# Fitting a minibinder to an MTTase N-terminal domain

The binder covers a largely helical surface, rich in charged residues and bordered by loops, on the MTTase N-terminal domain of tRNA-2-methylthio-N(6)-dimethylallyladenosine synthase from Bifidobacterium longum.

Target sequence: GVFHIHTLGCQMNVHDSERIAGVLEANGYVPATEDQINDNDLDLLVLNTCAVRENAAERMYGTIGRFNRVKLVRPNLQIAVGGCMAQLDRKKIADTAPWVSAVFGTKNIEDLPKLLDQNRA

Starting 89-residue minibinder: SKLKRRIVAEFLRKIIGTKAKPEDFSFLPYDGKVVFSDKNGKQYVVREKNGDYYVRDLDDDDFEKKISKSMFELMKDVAKEEFEDYLNQ

Predicted structure:
């Protein structure tokens, strides 16, 4: 499928974004073009979160809420949330935003493809 | 869309100066607050501070607009309704 990684809050997560992309590419995903990103023509959107920046939780939940509305128009879109905020706040993200297909921490980036397959049914 | 959402959207259009339609806003309840985004991904938070209620722009610390308690409660209702609509699909 076609994926895009959206890094929230700060640039300190660049290395994690590269790791996430590598895991996805190894599992048959391809990165989205700029046109696909702009049109939300994606199979997977990964939100790579940061806990350091002011208002990090508000920014994360605002972005998750916005992409719920995209998912209403594109129901096959999967949304995954990772990074520091996902590591710290995993259960609350799952409870607050049930349309999120996967919540993965910094310690289990390699598990992302399996989490996505489990929620495809 | 419901009357509540239209009222909230018209109010927000005046406060933030956008021409966004009611359906272009997204709302999510979080930790006693409401976070919302417009069509372009611009983000705001609505929260209580010292007994008063405010809309803040997450990217502009100088933007803080006081709102009524009744408007805050209406925004919370809209956010809750959006969450419940998702669960019923």
């Amino acid at each position: 499928g076609v994926f895009h990684i959206h890094t929230l809050g700060c640039q300190m997560n660049v290395h994690d974004s590269e790791r996430i992309a590598g895991v996805l590419e190894a599992n048959g995903y391809v990165p989205a073009t700029e046109d696909q990103i702009n049109d939300n023509d994606l199979d997977l959107l990964v939100l790579n979160t940061c806990a350091v920046r002011e208002n990090a939780a508000e920014r994360m939940y605002g972005t998750i809420g916005r992409f719920n509305r995209v998912k209403l128009v594109r129901p096959n879109l999967q949304i995954a949330v990772g990074g520091c905020m996902a590591q710290l706040d995993r259960k609350k993200i799952a409870d607050t935003a049930p349309w999120v297909s996967a919540v993965f921490g910094t310690k289990n980036i390699e598990d992302l493809p399996k989490l996505l397959d489990q929620n495809r049914a | 869309s419901k009357l509540k959402r239209r009222i909230v959207a018209e109010f927000l259009r005046k406060i933030i100066g956008t021409k966004a339609k009611p359906e272009d806003f997204s709302f999510l309840p979080y930790d006693g607050k409401v976070v919302f985004s417009d069509k372009n991904g611009k983000q705001y938070v609505v929260r209580e501070k010292n007994g008063d209620y405010y809309v803040r722009d997450l990217d502009d610390d100088d933007f803080e607009k006081k709102i009524s308690k009744s408007m805050f409660e209406l925004m919370k209702d809209v956010a809750k309704e959006e969450f419940e609509d998702y669960l019923n699909q």

All structures and outcomes here are computed, not measured: each effect comes from comparing predicted interfaces. Every trial mutates the baseline, the best binder so far, which is initially the starting design.

## Trial 1: S37N

Problem: What does S37N, in the binder's second strand, do?

Solution: It is predicted to be harmless but no improvement, so the baseline stays. Serine only grazes target Gly62 and Arg66, whereas asparagine rests against both and hydrogen-bonds to the Gly62 backbone. Binder Val45 loses contact with target Glu58, possibly offsetting the gain.

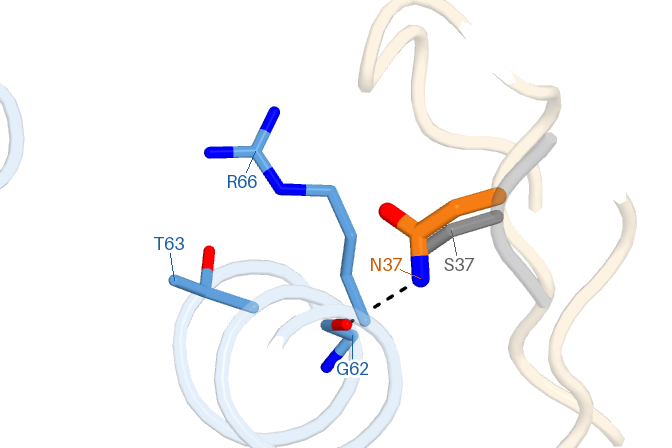
S37N near target Gly62, Thr63 and Arg66, with the old side chain gray, the new one orange and target residues blue. Throughout, dashed lines are the polar contacts of just the one model drawn; a bond that most other predictions lack is treated as absent in the text.

## Trial 2: K33A, Q43R, D59Q

Problem: How do the strand mutations K33A and Q43R fare with the loop mutation D59Q?

Solution: The variant is expected to be a weaker binder and is dropped. It cannot be placed reliably, so its contacts are unknown. The mutations remove salt bridges from binder Lys33 to target Glu58 and from binder Asp59 to target Arg59. They also replace Gln43, which hydrogen-bonds to target Thr63 and the Arg59 backbone. Poorer charge matching is a plausible cause.

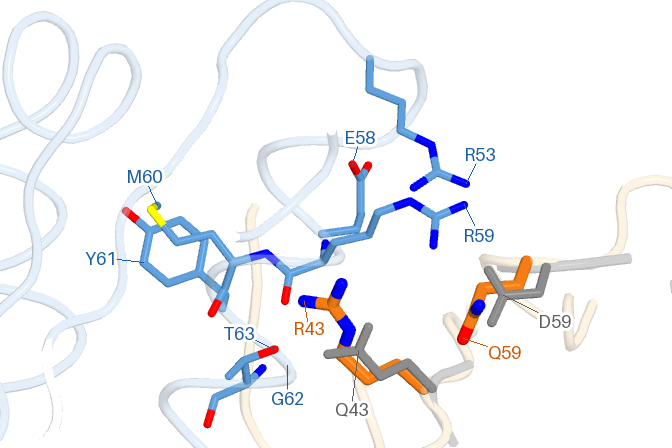
Q43R and D59Q, laid onto the earlier pose, near target Arg53, Arg59 and Thr63.

## Trial 3: V35L, G41S, R56S

Problem: What follows from the strand mutations V35L, G41S and R56S?

Solution: The modelled interface is about as good as before, and the baseline stands. Leucine covers target Glu58, Tyr61 and Gly62 just as valine does. Binder position 41 still only skims target Arg66, and position 56 gives up a marginal contact with target Asn55.

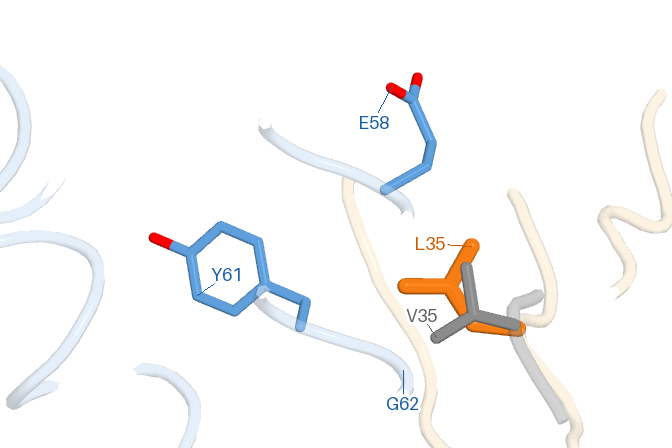
V35L beside target Glu58, Tyr61 and Gly62.

## Trial 4: R5F, V35A, D59W

Problem: What happens when R5F, in the first helix, joins V35A and D59W?

Solution: The design is predicted to bind more weakly and is discarded. No dependable placement emerges. Removing binder Arg5 could ease repulsion from target Arg69, but alanine offers less surface to target Glu58, Tyr61 and Gly62, and tryptophan cannot form a salt bridge with target Arg59.

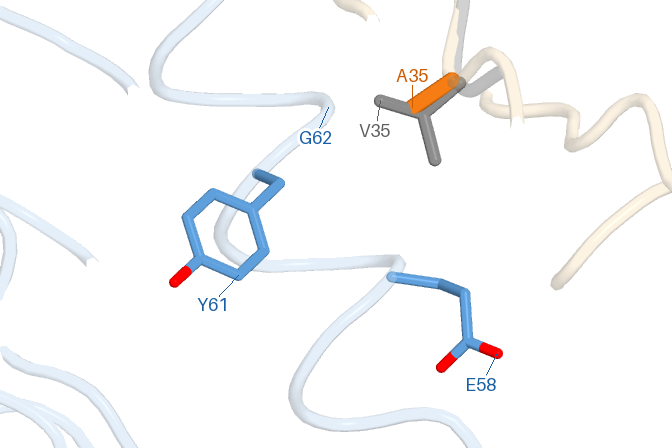
V35A beside target Glu58, Tyr61 and Gly62.

## Trial 5: V35F, F83M, Q89K

Problem: How does V35F fare with F83M in the second helix and Q89K at the tail?

Solution: Together they are predicted to be harmful and are not kept. The binder's placement is uncertain. Phenylalanine may crowd the target helix near Gly62, or methionine may cover target Pro98 and Trp99 less well than the original ring. Binder Gln89 has only a faint contact with target Leu72 to lose.

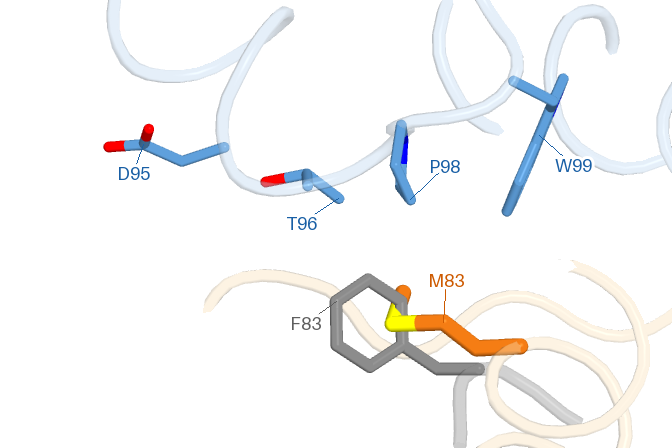
F83M near target Pro98 and Trp99.

## Trial 6: L28I, E82D

Problem: What do L28I in the first strand and E82D in the second helix do?

Solution: The modelled interface improves greatly, and this becomes the baseline. Isoleucine keeps leucine's contacts with target Tyr61 and Trp99 while trading Thr96 for Gly65. The shorter aspartate retains the salt bridge to target Arg69. Binder Ser26 gains a hydrogen bond to the target Gly65 backbone, and binder Tyr86 shifts from target Pro98 to Asn68. The binder may be seated better, though neither mutation can be credited alone.

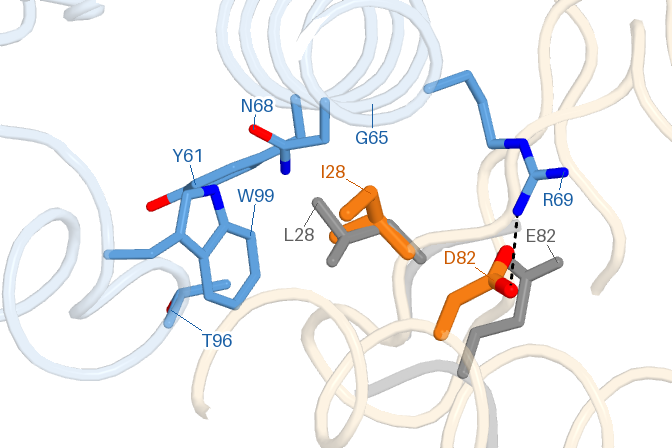
L28I and E82D with target Tyr61, Gly65, Arg69 and Trp99.

## Trial 7: F25W, V35I, K39V

Problem: What comes of combining V35I with the loop mutations F25W and K39V?

Solution: This design is predicted to bind more tightly, and all three carry forward. Isoleucine reaches target Tyr61 as well as Glu58. Binder Val39 makes a backbone hydrogen bond with target Arg66, which the lysine only brushes, and removes a positive charge near it. Tryptophan, like phenylalanine, hardly meets target Arg69.

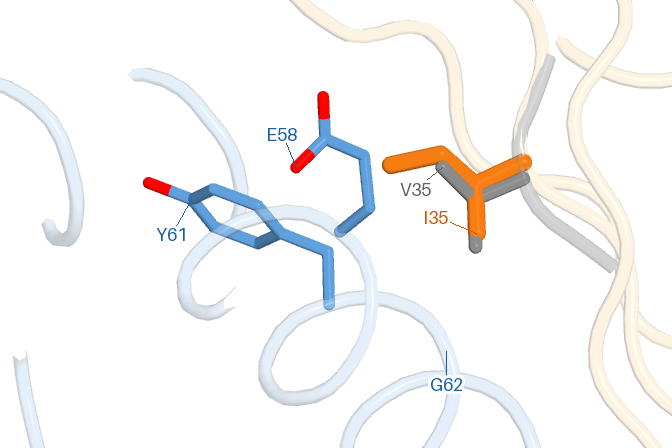
V35I beside target Glu58, Tyr61 and Gly62.

## Trial 8: Y30V

Problem: How does Y30V, in the first strand, affect the design?

Solution: It is predicted to be helpful and joins the baseline. Tyrosine lies against target Ala57, Tyr61 and Lys92, while valine keeps only Tyr61. However, binder Asp31 now forms a salt bridge with Lys92, and binder Ile35 reaches target Gly62. The smaller side chain probably lets its neighbours settle closer.

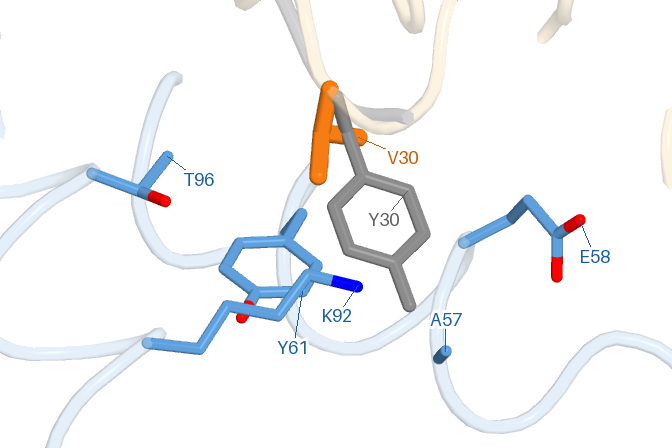
Y30V with target Ala57, Tyr61 and Lys92.

## Trial 9: I35H, R47D, D85E

Problem: What results from I35H and R47D in the strands, plus D85E in the second helix?

Solution: The modelled interface deteriorates sharply, so the baseline is retained. Binder Arg47's salt bridge with target Glu58 gives way to a likely repulsion between acids. Histidine hydrogen-bonds to the Glu58 backbone but leaves target Gly62, and binder Ile28 loses target Tyr61. Binder Glu85 gains a salt bridge to target Arg69, but Glu23 and Ser26 lose their contacts with that arginine.

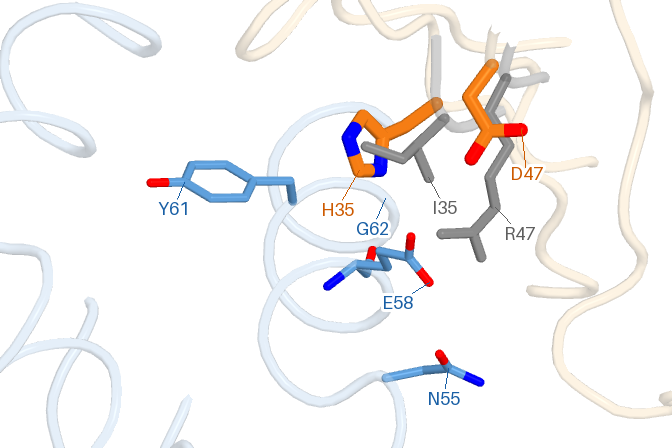
I35H and R47D near target Asn55, Glu58 and Tyr61.

## Trial 10: S37A, F83L, D85T

Problem: How does S37A fare alongside F83L and D85T in the second helix?

Solution: The result is expected to be a stronger binder and becomes the baseline. Alanine gives up serine's hydrogen bond to the target Gly62 backbone. Leucine keeps phenylalanine's contacts with target Pro98 and Trp99, and threonine keeps aspartate's with target Leu72. These contacts do not explain the gain, although an uncharged residue may suit the nonpolar Leu72 better.

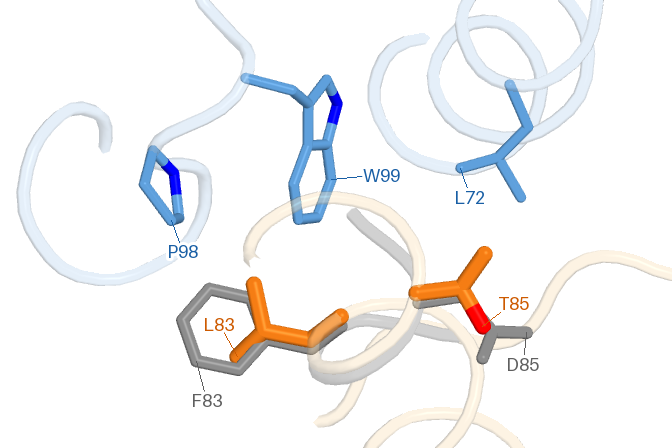
F83L and D85T with target Leu72, Pro98 and Trp99.

## Trial 11: Y86R

Problem: What does Y86R, late in the second helix, do?

Solution: It is predicted to be very harmful and is rejected. Tyrosine lies against target Lys71, Pro98 and Trp99 and hydrogen-bonds to the Pro98 backbone. Arginine still meets Lys71 and Trp99 and hydrogen-bonds to target Asn68, but loses Pro98 entirely. A neutral ring probably suits this nonpolar patch better than a positive charge beside a lysine.

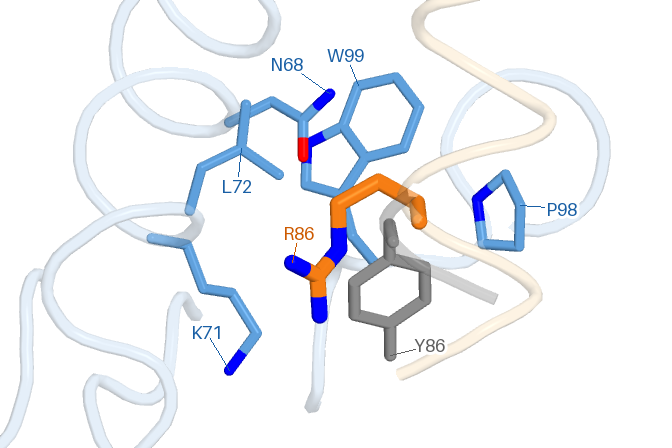
Y86R among target Asn68, Lys71, Pro98 and Trp99.

## Trial 12: S26W, I28Q

Problem: What is the effect of S26W and I28Q, both in the first strand?

Solution: The variant is predicted to bind much more weakly and is set aside. Tryptophan spreads over target Gly65, Arg66 and Arg69, exchanging serine's hydrogen bond to the Arg66 backbone for one to Gly62. Glutamine keeps target Tyr61 but loses isoleucine's contacts with Gly65, Thr96 and Trp99. Both the added bulk and the lost nonpolar packing could contribute.

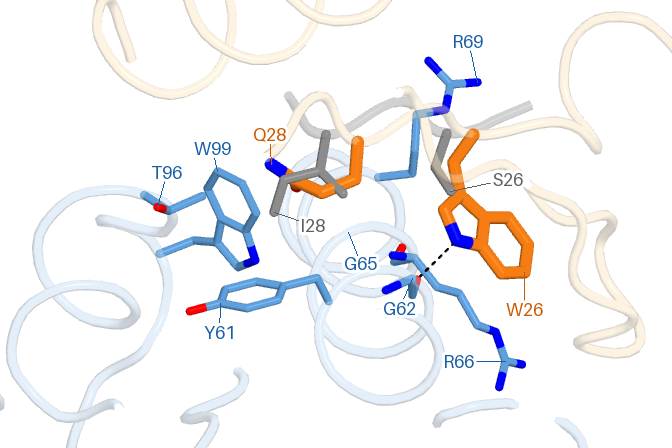
S26W and I28Q with target Tyr61, Gly65, Arg66, Arg69 and Trp99.

## Trial 13: S26G, V39I

Problem: How do S26G and the loop mutation V39I compare with the baseline?

Solution: The modelled interface deteriorates, and neither is kept. Glycine loses serine's hydrogen bond to the target Arg66 backbone and most of its contact with Arg69, and may also loosen the strand. Binder Ile39 makes a backbone hydrogen bond with Arg66, apparently too little to compensate.

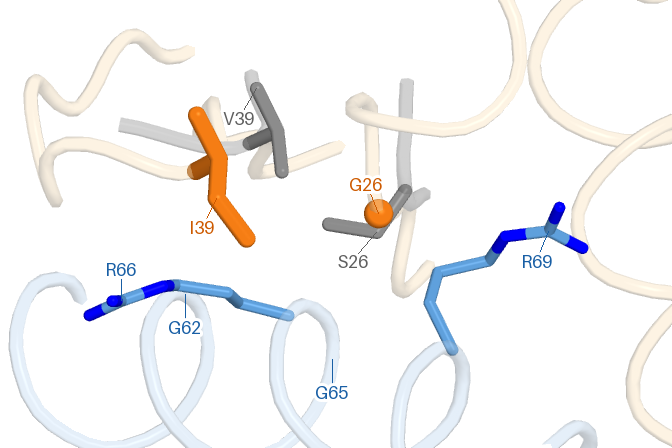
S26G and V39I near target Gly65, Arg66 and Arg69.

## Trial 14: Q43W, Y86I

Problem: What happens with Q43W in the third strand and Y86I in the second helix?

Solution: A far weaker binder is expected, and the baseline holds. The model finds no trustworthy arrangement for the pair. Tryptophan probably cannot reproduce glutamine's hydrogen bonds to target Thr63 and the Arg59 backbone, while isoleucine lacks the ring and hydroxyl that tyrosine presents to target Pro98 and Trp99.

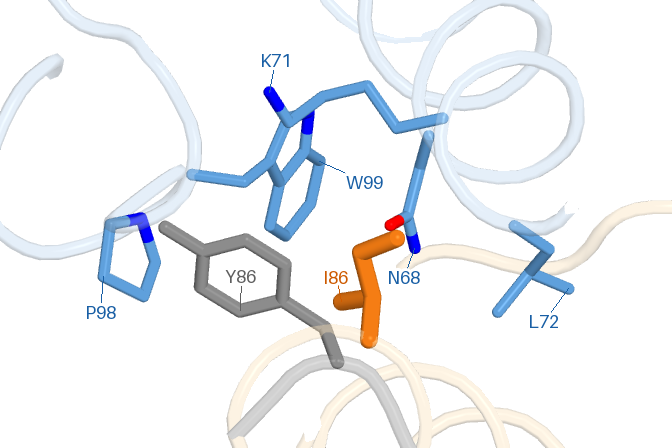
Y86I near target Lys71, Pro98 and Trp99.

## Trial 15: L58I

Problem: What does L58I, in a binder loop, do?

Solution: The design is predicted to bind far more weakly, so leucine stays. Isoleucine still meets target Glu58 and Arg59, but loses Asn55 and the backbone hydrogen bond with Arg59. Binder Arg47's salt bridge to target Glu58 also disappears. Branching nearer the backbone may shift this loop.

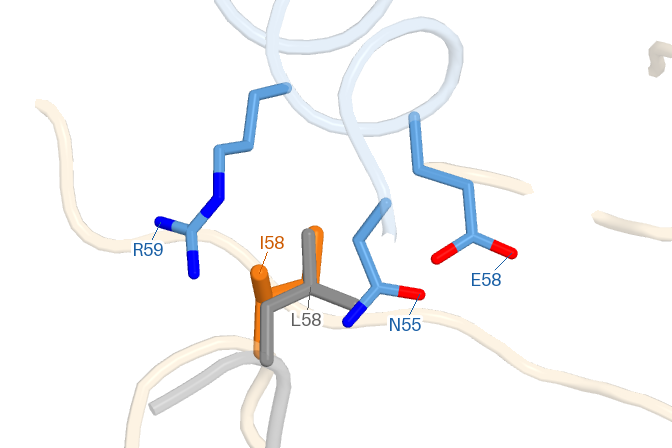
L58I beside target Asn55, Glu58 and Arg59.

## Trial 16: I28L, I35V, D82E

Problem: What follows when I28L, I35V and D82E restore the starting residues?

Solution: The modelled interface deteriorates markedly, and the reversions are dropped. Leucine loses target Gly65 and Thr96, and valine loses target Gly62. Glutamate keeps the salt bridge to target Arg69 without aspartate's close packing. Binder Leu83 and Tyr86 also lose interactions with target Pro98, suggesting a wider shift. This agrees with trials 6 and 7 without isolating any mutation.

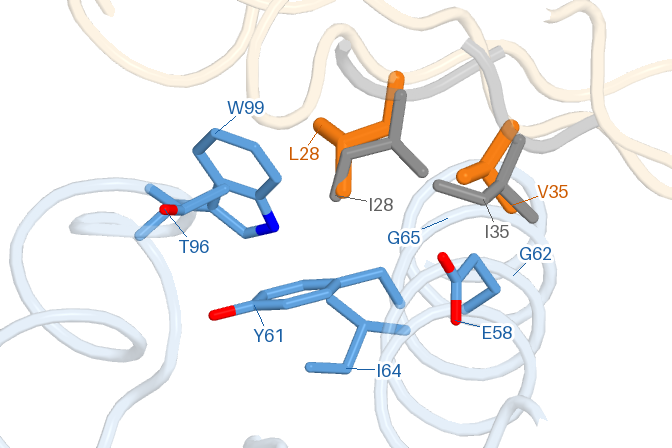
I28L and I35V with target Tyr61, Gly62, Gly65 and Thr96.

## Trial 17: R5Y, D82M

Problem: How do the helix mutations R5Y and D82M fare?

Solution: They are predicted to be strongly harmful together and are not adopted. Tyrosine removes the like charge near target Arg69 but makes no lasting contact. Methionine forfeits aspartate's salt bridge and scarcely reaches Arg69, probably the greater cost. Binder Ser26 also loses Arg69, and Thr85 loses target Leu72.

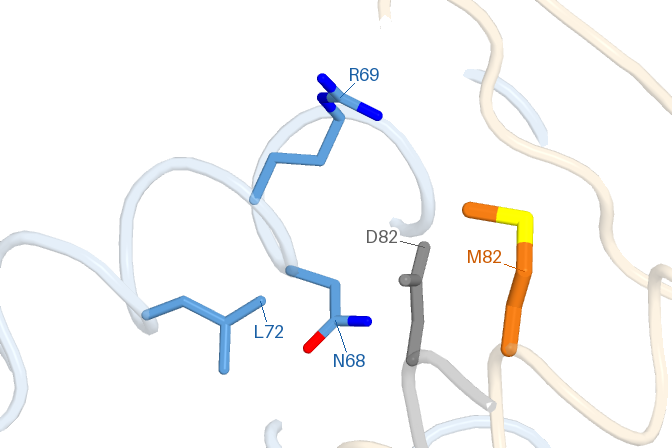
D82M near target Asn68, Arg69 and Leu72.

## The final design

The best design overall comes from trial 10 and carries F25W, L28I, Y30V, V35I, S37A, K39V, E82D, F83L and D85T. Its interface is confidently modelled, and it is predicted to bind far more tightly than the start.

Final sequence: SKLKRRIVAEFLRKIIGTKAKPEDWSFIPVDGKVIFADVNGKQYVVREKNGDYYVRDLDDDDFEKKISKSMFELMKDVAKEDLETYLNQ

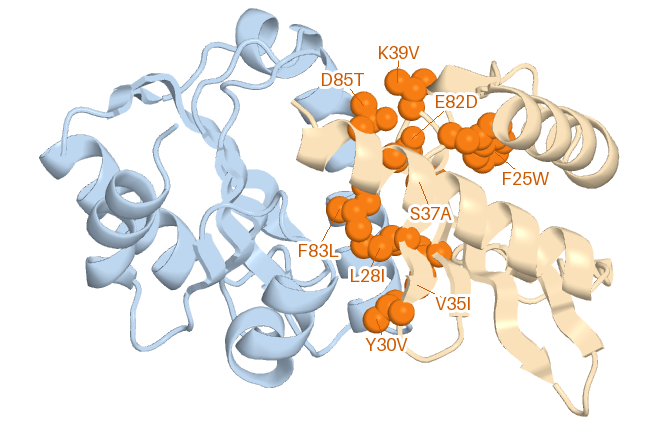
The final complex, with the target pale blue, the binder pale orange and side chains that differ from the start as orange spheres.

## What this target wants

The predictions favor compact nonpolar side chains along the target helix from Glu58 to Gly65: binder Ile28, Val30 and Ile35, with Leu58 in the adjoining loop. Target Pro98 and Trp99 suit binder Leu83 and Tyr86, and target Leu72 accommodates Thr85.

Around these, the favored design matches charges: binder Asp82 with target Arg69, Asp59 with target Arg53 and Arg59, Asp31 with target Lys92, and Lys33 and Arg47 with target Glu58. Binder Ser26 and Gln43 supply hydrogen bonds to the target helix.

Single mutations argue against tyrosine at binder position 30, isoleucine at 58 and arginine at 86. Combined mutations argue, less directly, against removing salt bridges, placing an acid beside target Glu58, making binder position 28 polar, or putting tryptophan at 26 or 43.